Engineer: An arginine sits on one of the target's helices, near a loop carrying a histidine. That is our site on a YCII-related domain-containing protein from an unclassified Sphingomonas, and the binder is a nanobody.

The target sequence: MRNYFCKYIPPRPDFMDTLTAEEAGLLMDQRAWQSDLFSRNVIVACGPVLDPTGSYGMAIYSIPESHDIAAITVLDPMVQAKIGHYEHFPLLELTACSGSHAAI

The starting binder: QVQLVESGGGLVQPGGSLRLSCVDSRSIISTYDSNWYRQAPGKERELVAALSDKGRTGYADSVKGRFTISRDNAKNTVYLQMRDLKPEDTAVYYCNLINIYKLGDNPWGQGTQVTVSS

Co-folded model of the target and the binder:
Amino acid sequence: MRNYFCKYIPPRPDFMDTLTAEEAGLLMDQRAWQSDLFSRNVIVACGPVLDPTGSYGMAIYSIPESHDIAAITVLDPMVQAKIGHYEHFPLLELTACSGSHAAI
Amino acid sequence: QVQLVESGGGLVQPGGSLRLSCVDSRSIISTYDSNWYRQAPGKERELVAALSDKGRTGYADSVKGRFTISRDNAKNTVYLQMRDLKPEDTAVYYCNLINIYKLGDNPWGQGTQVTVSS
């Protein structure tokens, strides 16, 4: 298994405050897509990061070493609409709580 | 091991069309994510298109609107329909199957050459 820290970078710093109707709909589809990956243990943790220089979405992926992280994140409906982009960073190490206790 | 056979490459003029095929001998295509990559001489292999096992599609920006990934589960075949081809699309094209739920077998094809004349 290989772990990735992935950032979804919105197209502008005030994105959540200035959503268009189209962007709000895409954000809901992105959430559904991420929830599916979470239910399949492909995403092991995710959430919005409040950063004064520009907030972003983060997700930690756990995938087999032979897999390509870009082949997963390209499926993000925001990316397909050309709204925002991803940065991928391999984690050298991941220490986390046991998944058997984490969430339902 | 799994064998994937890519076909449908060739020499085509700019603005032309080709359809690439990737046939899976093990009939596992319906349970895997399917991807097309390309590699031009002197460049790294790059993702071109992705198709999830649930039917979501994704494309590299350079090919959006021109390329379409699809599959036919009855024929165990993944397709890449390429339209409005450009000289920069010249590359060896590879298909790849990924099971994102388990370790192990992620087969690659041997590739098919696409040359867009200039």

Analyst: Every structure and binding outcome here is computed, and none is measured. Numbering is sequential along each chain, with no antibody scheme. Mutations are always in the binder, and each mutant is compared with the parent, the best design so far.

Engineer: In CDR2, Asp53 forms a salt bridge with the target's Arg40. In CDR3, Leu103 rests against the target's Met1 and Pro64. Tell me whether Asp53Gln/Leu103Tyr binds better or worse than the parent.

Analyst: Worse, by prediction, and the mutant has no reliable placement on the target. Glutamine gives up a charge and tyrosine adds bulk, but their effects can't be separated.

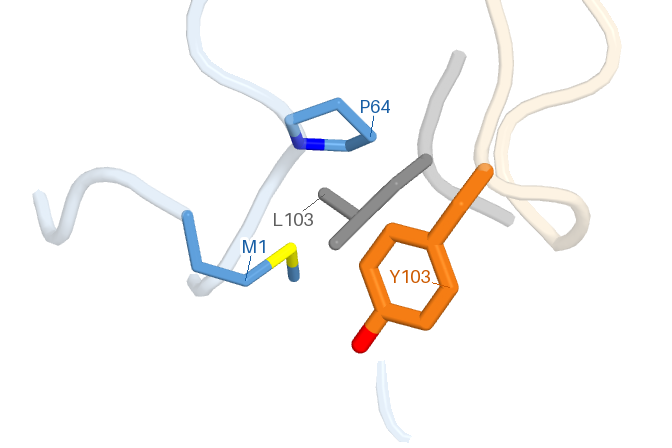
Leu103Tyr beside the target's Met1 and Pro64, with the old side chain gray, the new one orange and target residues blue. The close-ups each come from a single predicted structure, whose polar contacts are dashed; the description keeps to bonds found in a majority of the models.

Engineer: In CDR3, Ile100 lies against the target's Val42 and His67, while Tyr101 touches Val42 and hydrogen-bonds to Arg40. What's the outcome of Ile100Phe/Tyr101Phe?

Analyst: A predicted reduction, with the binding mode left uncertain. Phe100 may be too large, and Phe101 lacks a hydroxyl for the arginine.

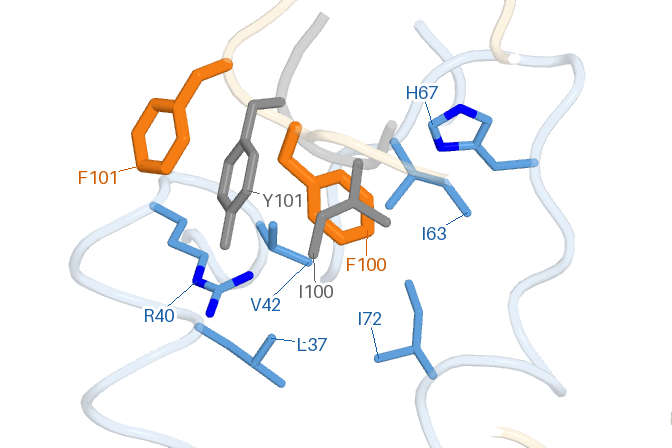
Ile100Phe/Tyr101Phe near the target's Arg40, Val42 and His67.

Engineer: Asn35 in CDR1 just grazes the target's Ala71. Relative to the parent, is Asn35Ile tighter or looser?

Analyst: Looser, as modelled, with no dependable complex. So faint an original contact doesn't explain the loss.

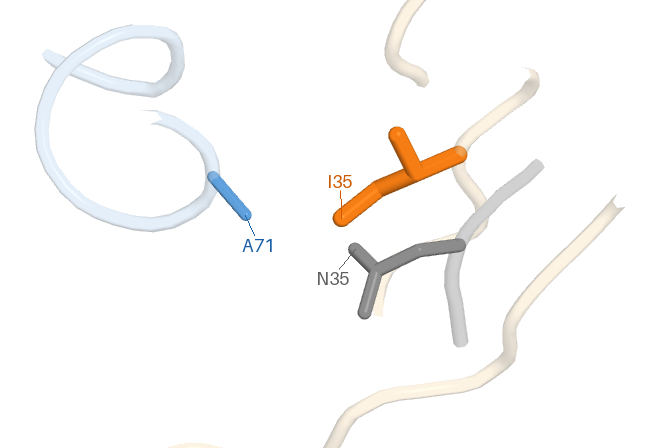
Asn35Ile beside the target's Ala71.

Engineer: In CDR2, Ser52 brushes the target's Leu75, and Tyr59 makes a backbone hydrogen bond to its Gln80. Would Ser52Arg/Tyr59Leu bind weaker or stronger?

Analyst: Weaker, the prediction says, and where it sits is unclear. A long, charged arginine may suit the hydrophobic Leu75 poorly, though it isn't tested alone.

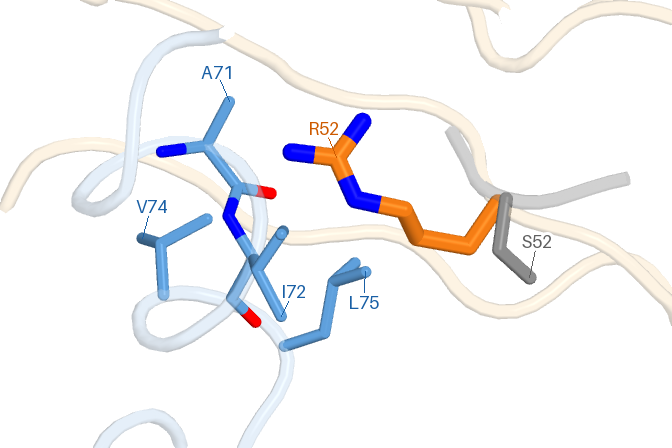
Ser52Arg, laid onto the parent's pose, near the target's Ala71, Ile72, Val74 and Leu75.

Engineer: Lys54 in CDR2 pairs with the target's Asp36 but also lies against the like-charged Arg40. Would Lys54Ser/Tyr59Phe, which also alters the residue bonded to Gln80, tighten or loosen the grip?

Analyst: It is expected to loosen it, and no convincing arrangement emerges. Serine would remove the salt bridge along with the repulsion, perhaps a poor trade, but Phe59 could also contribute.

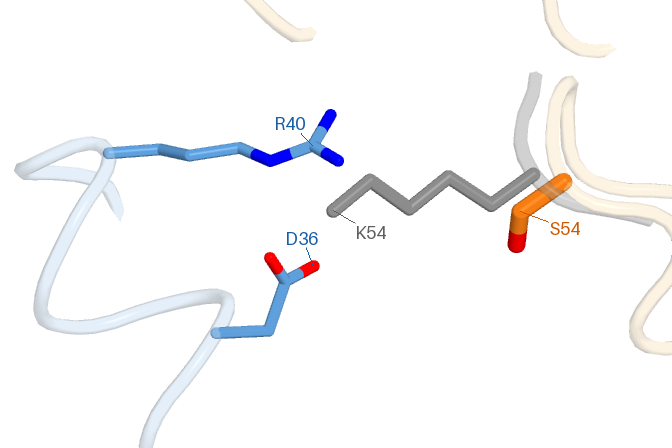
Lys54Ser beside the target's Asp36 and Arg40.

Engineer: Gly104 in CDR3 hardly reaches the target's Ser66. Does Gly104Arg do anything to binding?

Analyst: Yes, it weakens predicted binding and leaves the docking unresolved. The contacts offer no explanation, though the loop may need glycine's flexibility.

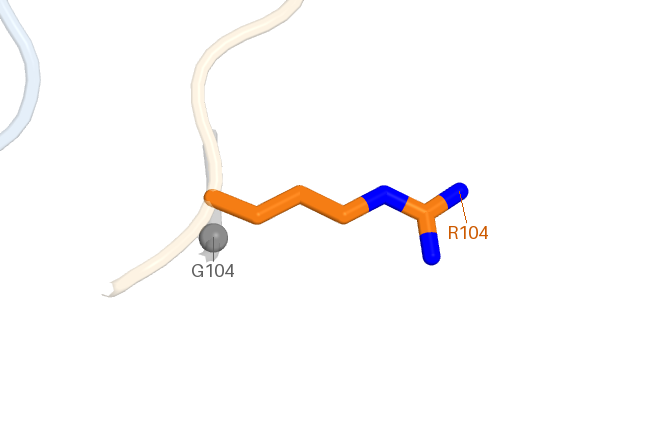
Gly104Arg, with no target residue close enough to draw.

Engineer: Asn99 in CDR3 has a backbone hydrogen bond to the target's His67, and Tyr101 meets its Arg40 and Val42. Is Asn99Tyr/Tyr101Met better or worse?

Analyst: It is computed to be worse, without a trustworthy fit. Methionine can't replace the hydroxyl's bond to Arg40, and a ring at 99 might disturb the loop.

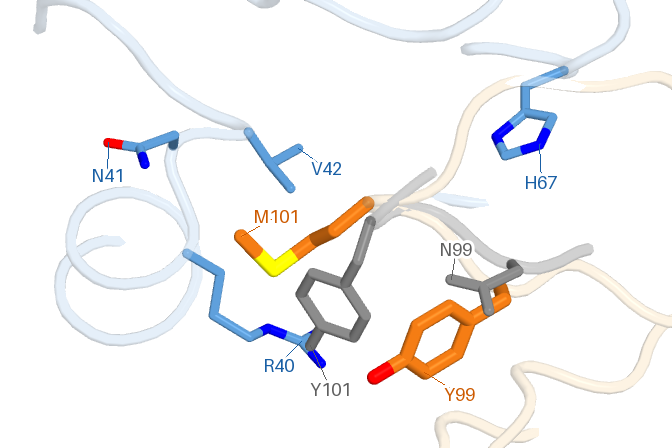
Asn99Tyr/Tyr101Met near the target's Arg40, Asn41, Val42 and His67.

Engineer: Arg56 in CDR2 bridges to the target's Asp29 and lies against its Trp33. What comes of Arg56Leu?

Analyst: A reduction in predicted binding, with no settled orientation. Leucine has no charge for the aspartate and probably can't reproduce arginine's contact with the tryptophan ring.

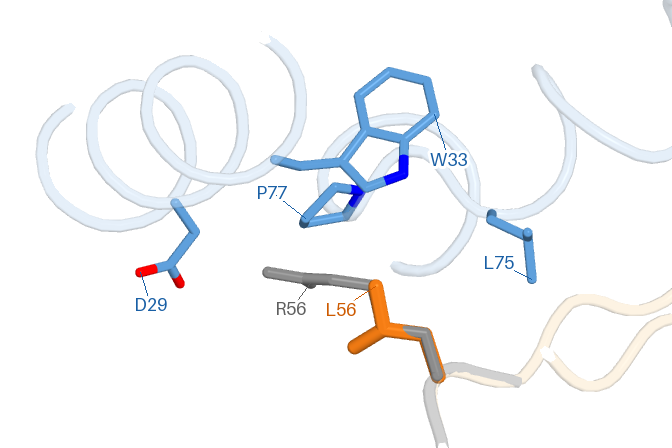
Arg56Leu near the target's Asp29 and Trp33.

Engineer: Back to Ile100 and Tyr101, which cover the target's Val42, His67 and Arg40. Is Ile100Arg/Tyr101Asn tighter or looser?

Analyst: Looser in the prediction, and its position is doubtful. Arg100 would put a positive charge in a largely hydrophobic spot near Arg40, while Asn101 may be too short. Either could be responsible.

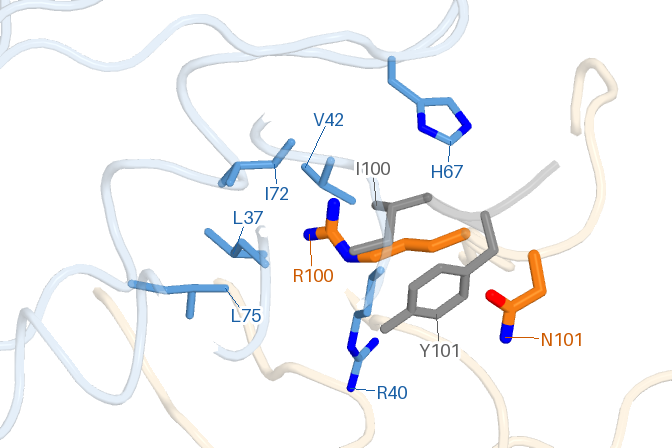
Ile100Arg/Tyr101Asn near the target's Arg40, Val42, His67 and Ile72.

Engineer: Arg56 meets the target's Asp29 and Trp33, and Tyr59 its Gln80. Would Arg56Lys/Tyr59Phe be weaker or stronger?

Analyst: Most likely weaker, since the modelled binder finds no firm seat. Lysine keeps the charge, so arginine's flat guanidinium group may matter too, although Phe59 clouds that inference.

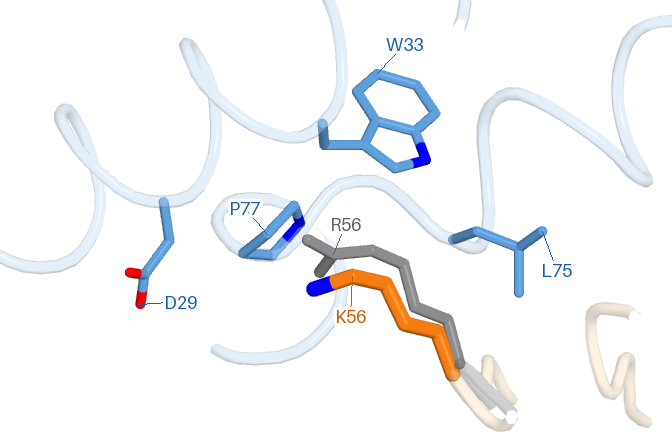
Arg56Lys near the target's Asp29 and Trp33.

Engineer: Leu103 leans on the target's Met1 and Pro64. Would Leu103Ala tighten or loosen the grip?

Analyst: It is predicted to tighten it, so this mutant becomes the parent. Ala103 only skims Pro64, and the binder's Asn99 loses its backbone bond to the target's His67. Those contacts don't explain a gain. Perhaps CDR3 settles more easily with less bulk here, which would also fit the earlier mutant containing Tyr103.

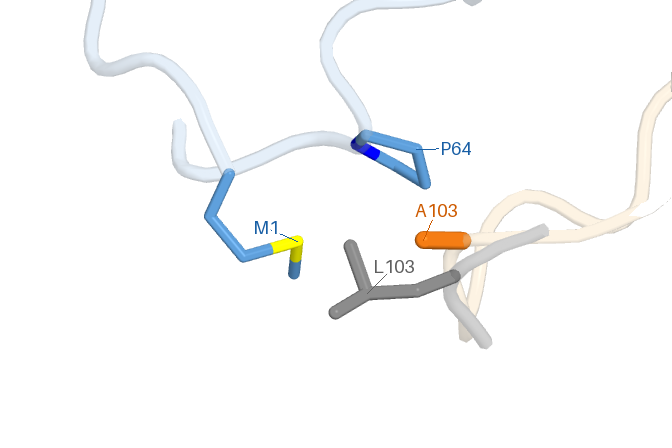
Leu103Ala beside the target's Met1 and Pro64.

Engineer: In this parent, Tyr59 has its backbone bond to the target's Gln80, and Tyr101 touches and hydrogen-bonds to its Arg40. Does Tyr59Leu/Tyr101Glu do anything to binding?

Analyst: Yes, it greatly strengthens predicted binding, and both mutations carry forward. Glu101 lies against Arg40 and forms a salt bridge with it, while Leu59 keeps the backbone bond. The binder's Asn99 regains its bond to His67. Its Lys54 comes off Arg40, its Ile100 comes off His67, and its framework Lys64 loses a bond to the Gln80 backbone. The new charge pair is a plausible cause, since Phe, Met and Asn at 101 couldn't supply it, but Glu101 isn't isolated.

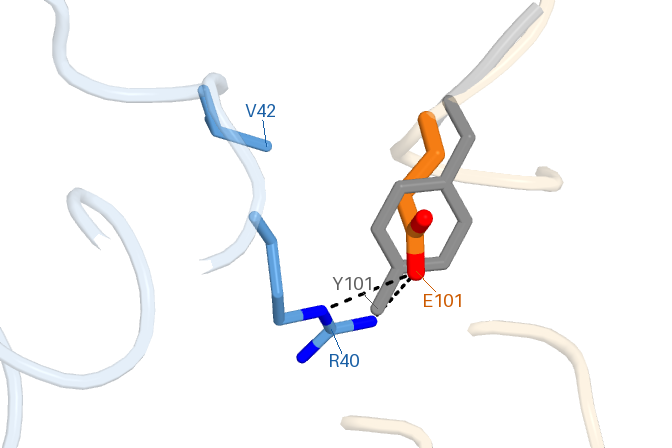
Tyr101Glu beside the target's Arg40 and Val42.

Engineer: Lys54 now pairs with the target's Asp36, still near Arg40, and Glu101 pairs with Arg40. Tell me whether Lys54Leu/Glu101Lys is better or worse.

Analyst: Worse, as computed. Leu54 makes only glancing contact with Asp36 and Arg40, and Lys101 drifts past Arg40 and its neighbors without engaging. Both salt bridges are gone and a positive charge faces the arginine, which together probably account for it.

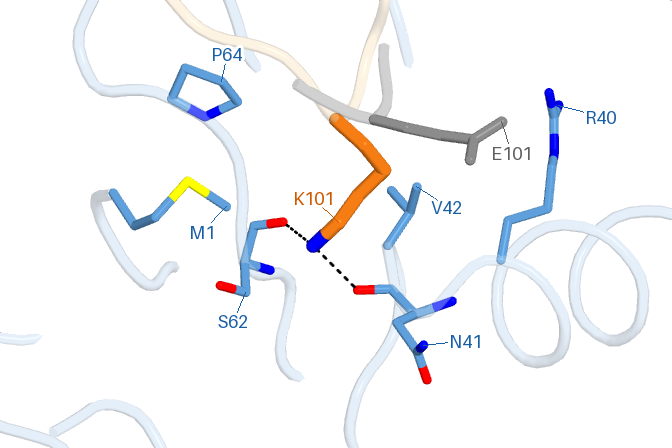
Glu101Lys near the target's Met1, Arg40, Val42 and Pro64.

Engineer: Asn35 grazes the target's Ala71, and Ile98 in CDR3 rests on its His67. What's the outcome of Asn35Val/Ile98Lys?

Analyst: A predicted improvement, making this the new parent. Val35 fits against Ala71. Lys98 lies along the target's His67 and Asp68 and hydrogen-bonds to its Ser66 backbone. The binder's Asp33 now touches and bonds to His67, and its Ala50 shifts from Leu75 to Ala71, while Asn99 loses its His67 bond and Ala103 leaves Pro64. Lysine plausibly suits that polar, acidic loop. Valine may fit where the larger isoleucine didn't, but the parent has changed since then, and neither mutation can take sole credit.

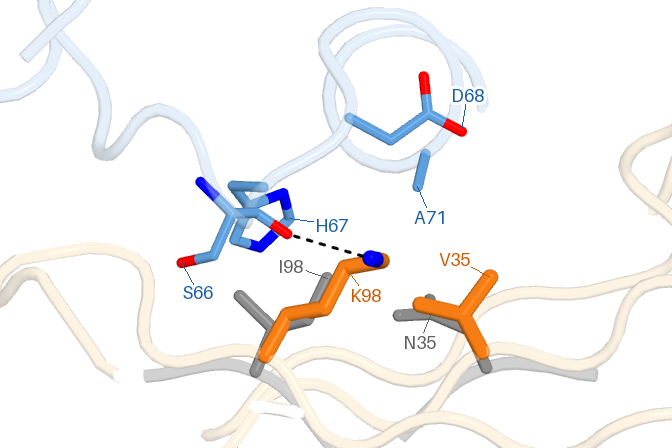
Asn35Val/Ile98Lys beside the target's Ser66, His67, Asp68 and Ala71.

Engineer: Ala50 in CDR2 sits on the target's Ala71, and Ile100 now contacts its Val42, His67 and Ile72. Is Ala50Tyr/Ile100Leu tighter or looser?

Analyst: Far looser by prediction, with no credible complex. Tyrosine may be too big for an alanine's place against the helix, and leucine's different branching may spoil the fit at 100.

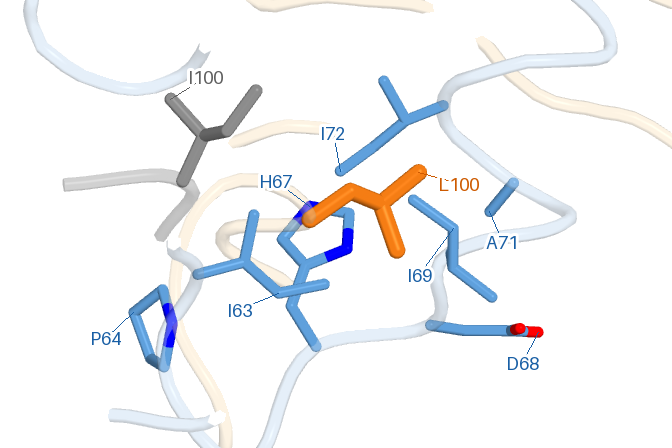
Ile100Leu, laid onto the parent's pose, near the target's Ile63, His67 and Ile72.

Engineer: Asp53 bridges to the target's Arg40, and Leu59 has the backbone bond to its Gln80. Would Asp53Gly/Leu59Tyr be weaker or stronger?

Analyst: Probably neither. Predicted binding is roughly equal, so the parent stays. Gly53 makes no lasting contact, Tyr59 keeps the backbone bond, and the binder's Lys54 returns against Arg40. Asp53 may be dispensable once Glu101 pairs with that arginine, and position 59 seems to accept either side chain, unless the two effects cancel.

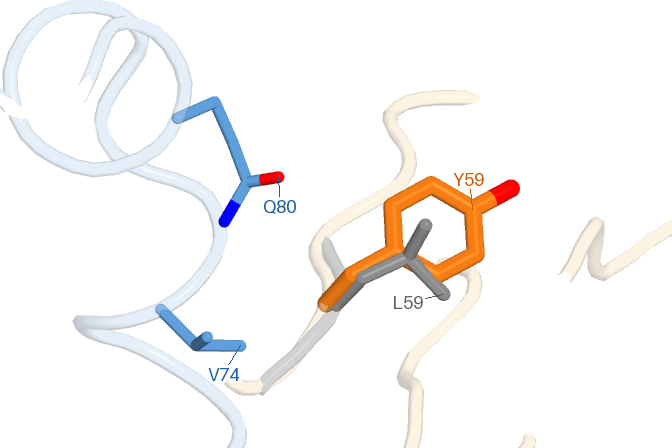
Leu59Tyr beside the target's Val74 and Gln80.

Engineer: Thr57 in CDR2 lightly touches the target's Leu75 and Gln80, and Asn99 is just within reach of its Pro64 and His67. Would Thr57Val/Asn99Ile tighten or loosen the grip?

Analyst: It is expected to loosen it greatly, with no stable placement. Such light contacts don't explain that. These polar side chains may help shape the binder's own loops.

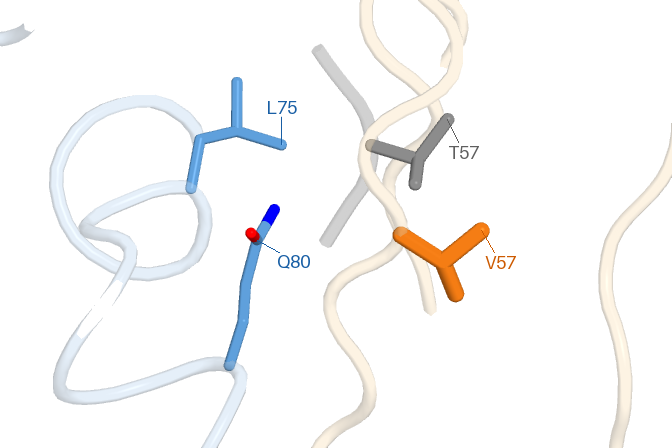
Thr57Val beside the target's Leu75 and Gln80.

Engineer: Which design comes out best overall?

Analyst: The one carrying Asn35Val/Tyr59Leu/Ile98Lys/Tyr101Glu/Leu103Ala. It is predicted to bind far better than the start, with a confidently modelled interface.

Its sequence: QVQLVESGGGLVQPGGSLRLSCVDSRSIISTYDSVWYRQAPGKERELVAALSDKGRTGLADSVKGRFTISRDNAKNTVYLQMRDLKPEDTAVYYCNLKNIEKAGDNPWGQGTQVTVSS

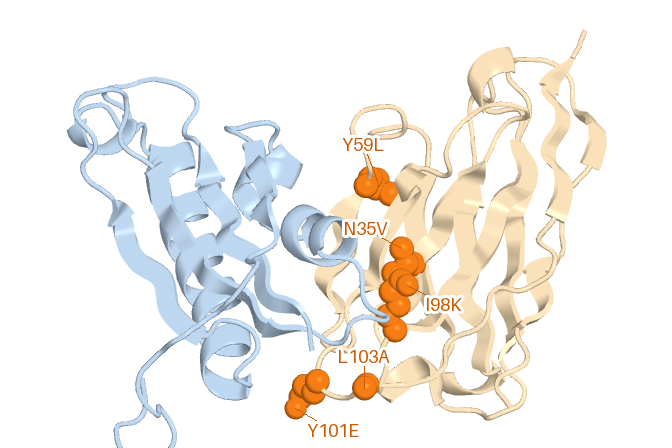
The whole final complex, with the target pale blue, the binder pale orange and the side chains that differ from the start as orange spheres.

Engineer: So what does this target want from a binder?

Analyst: The predictions favor matched charges around a closely fitted hydrophobic patch. The target's Arg40 takes an acidic partner, Glu101, with Asp53 apparently secondary. Its Asp29 and Trp33 take the binder's Arg56. Its loop from Ser66 to Asp68 takes hydrogen-bonding side chains, supplied by the binder's Asp33, Tyr37, Lys98 and Asn106.

The favored hydrophobic residues are modest in size: the binder's Val35, Leu47 and Ala50 around the target's Ala71, and its Ile100 against Val42, His67 and Ile72. Binder position 103 does better with alanine than leucine. Near the target's Val79 and Gln80, the binder's Leu59 and Lys64 hold on through hydrogen bonds involving backbone atoms.

The clearest things to avoid are leucine at 56, arginine at 104 and, at least in the starting design, isoleucine at 35. Mutants with paired changes also argue, less firmly, against a positive charge facing Arg40, bulk at 50 or 52, replacing Ile100, and hydrophobic swaps at 57 and 99. Whether any of these designs really binds remains unknown.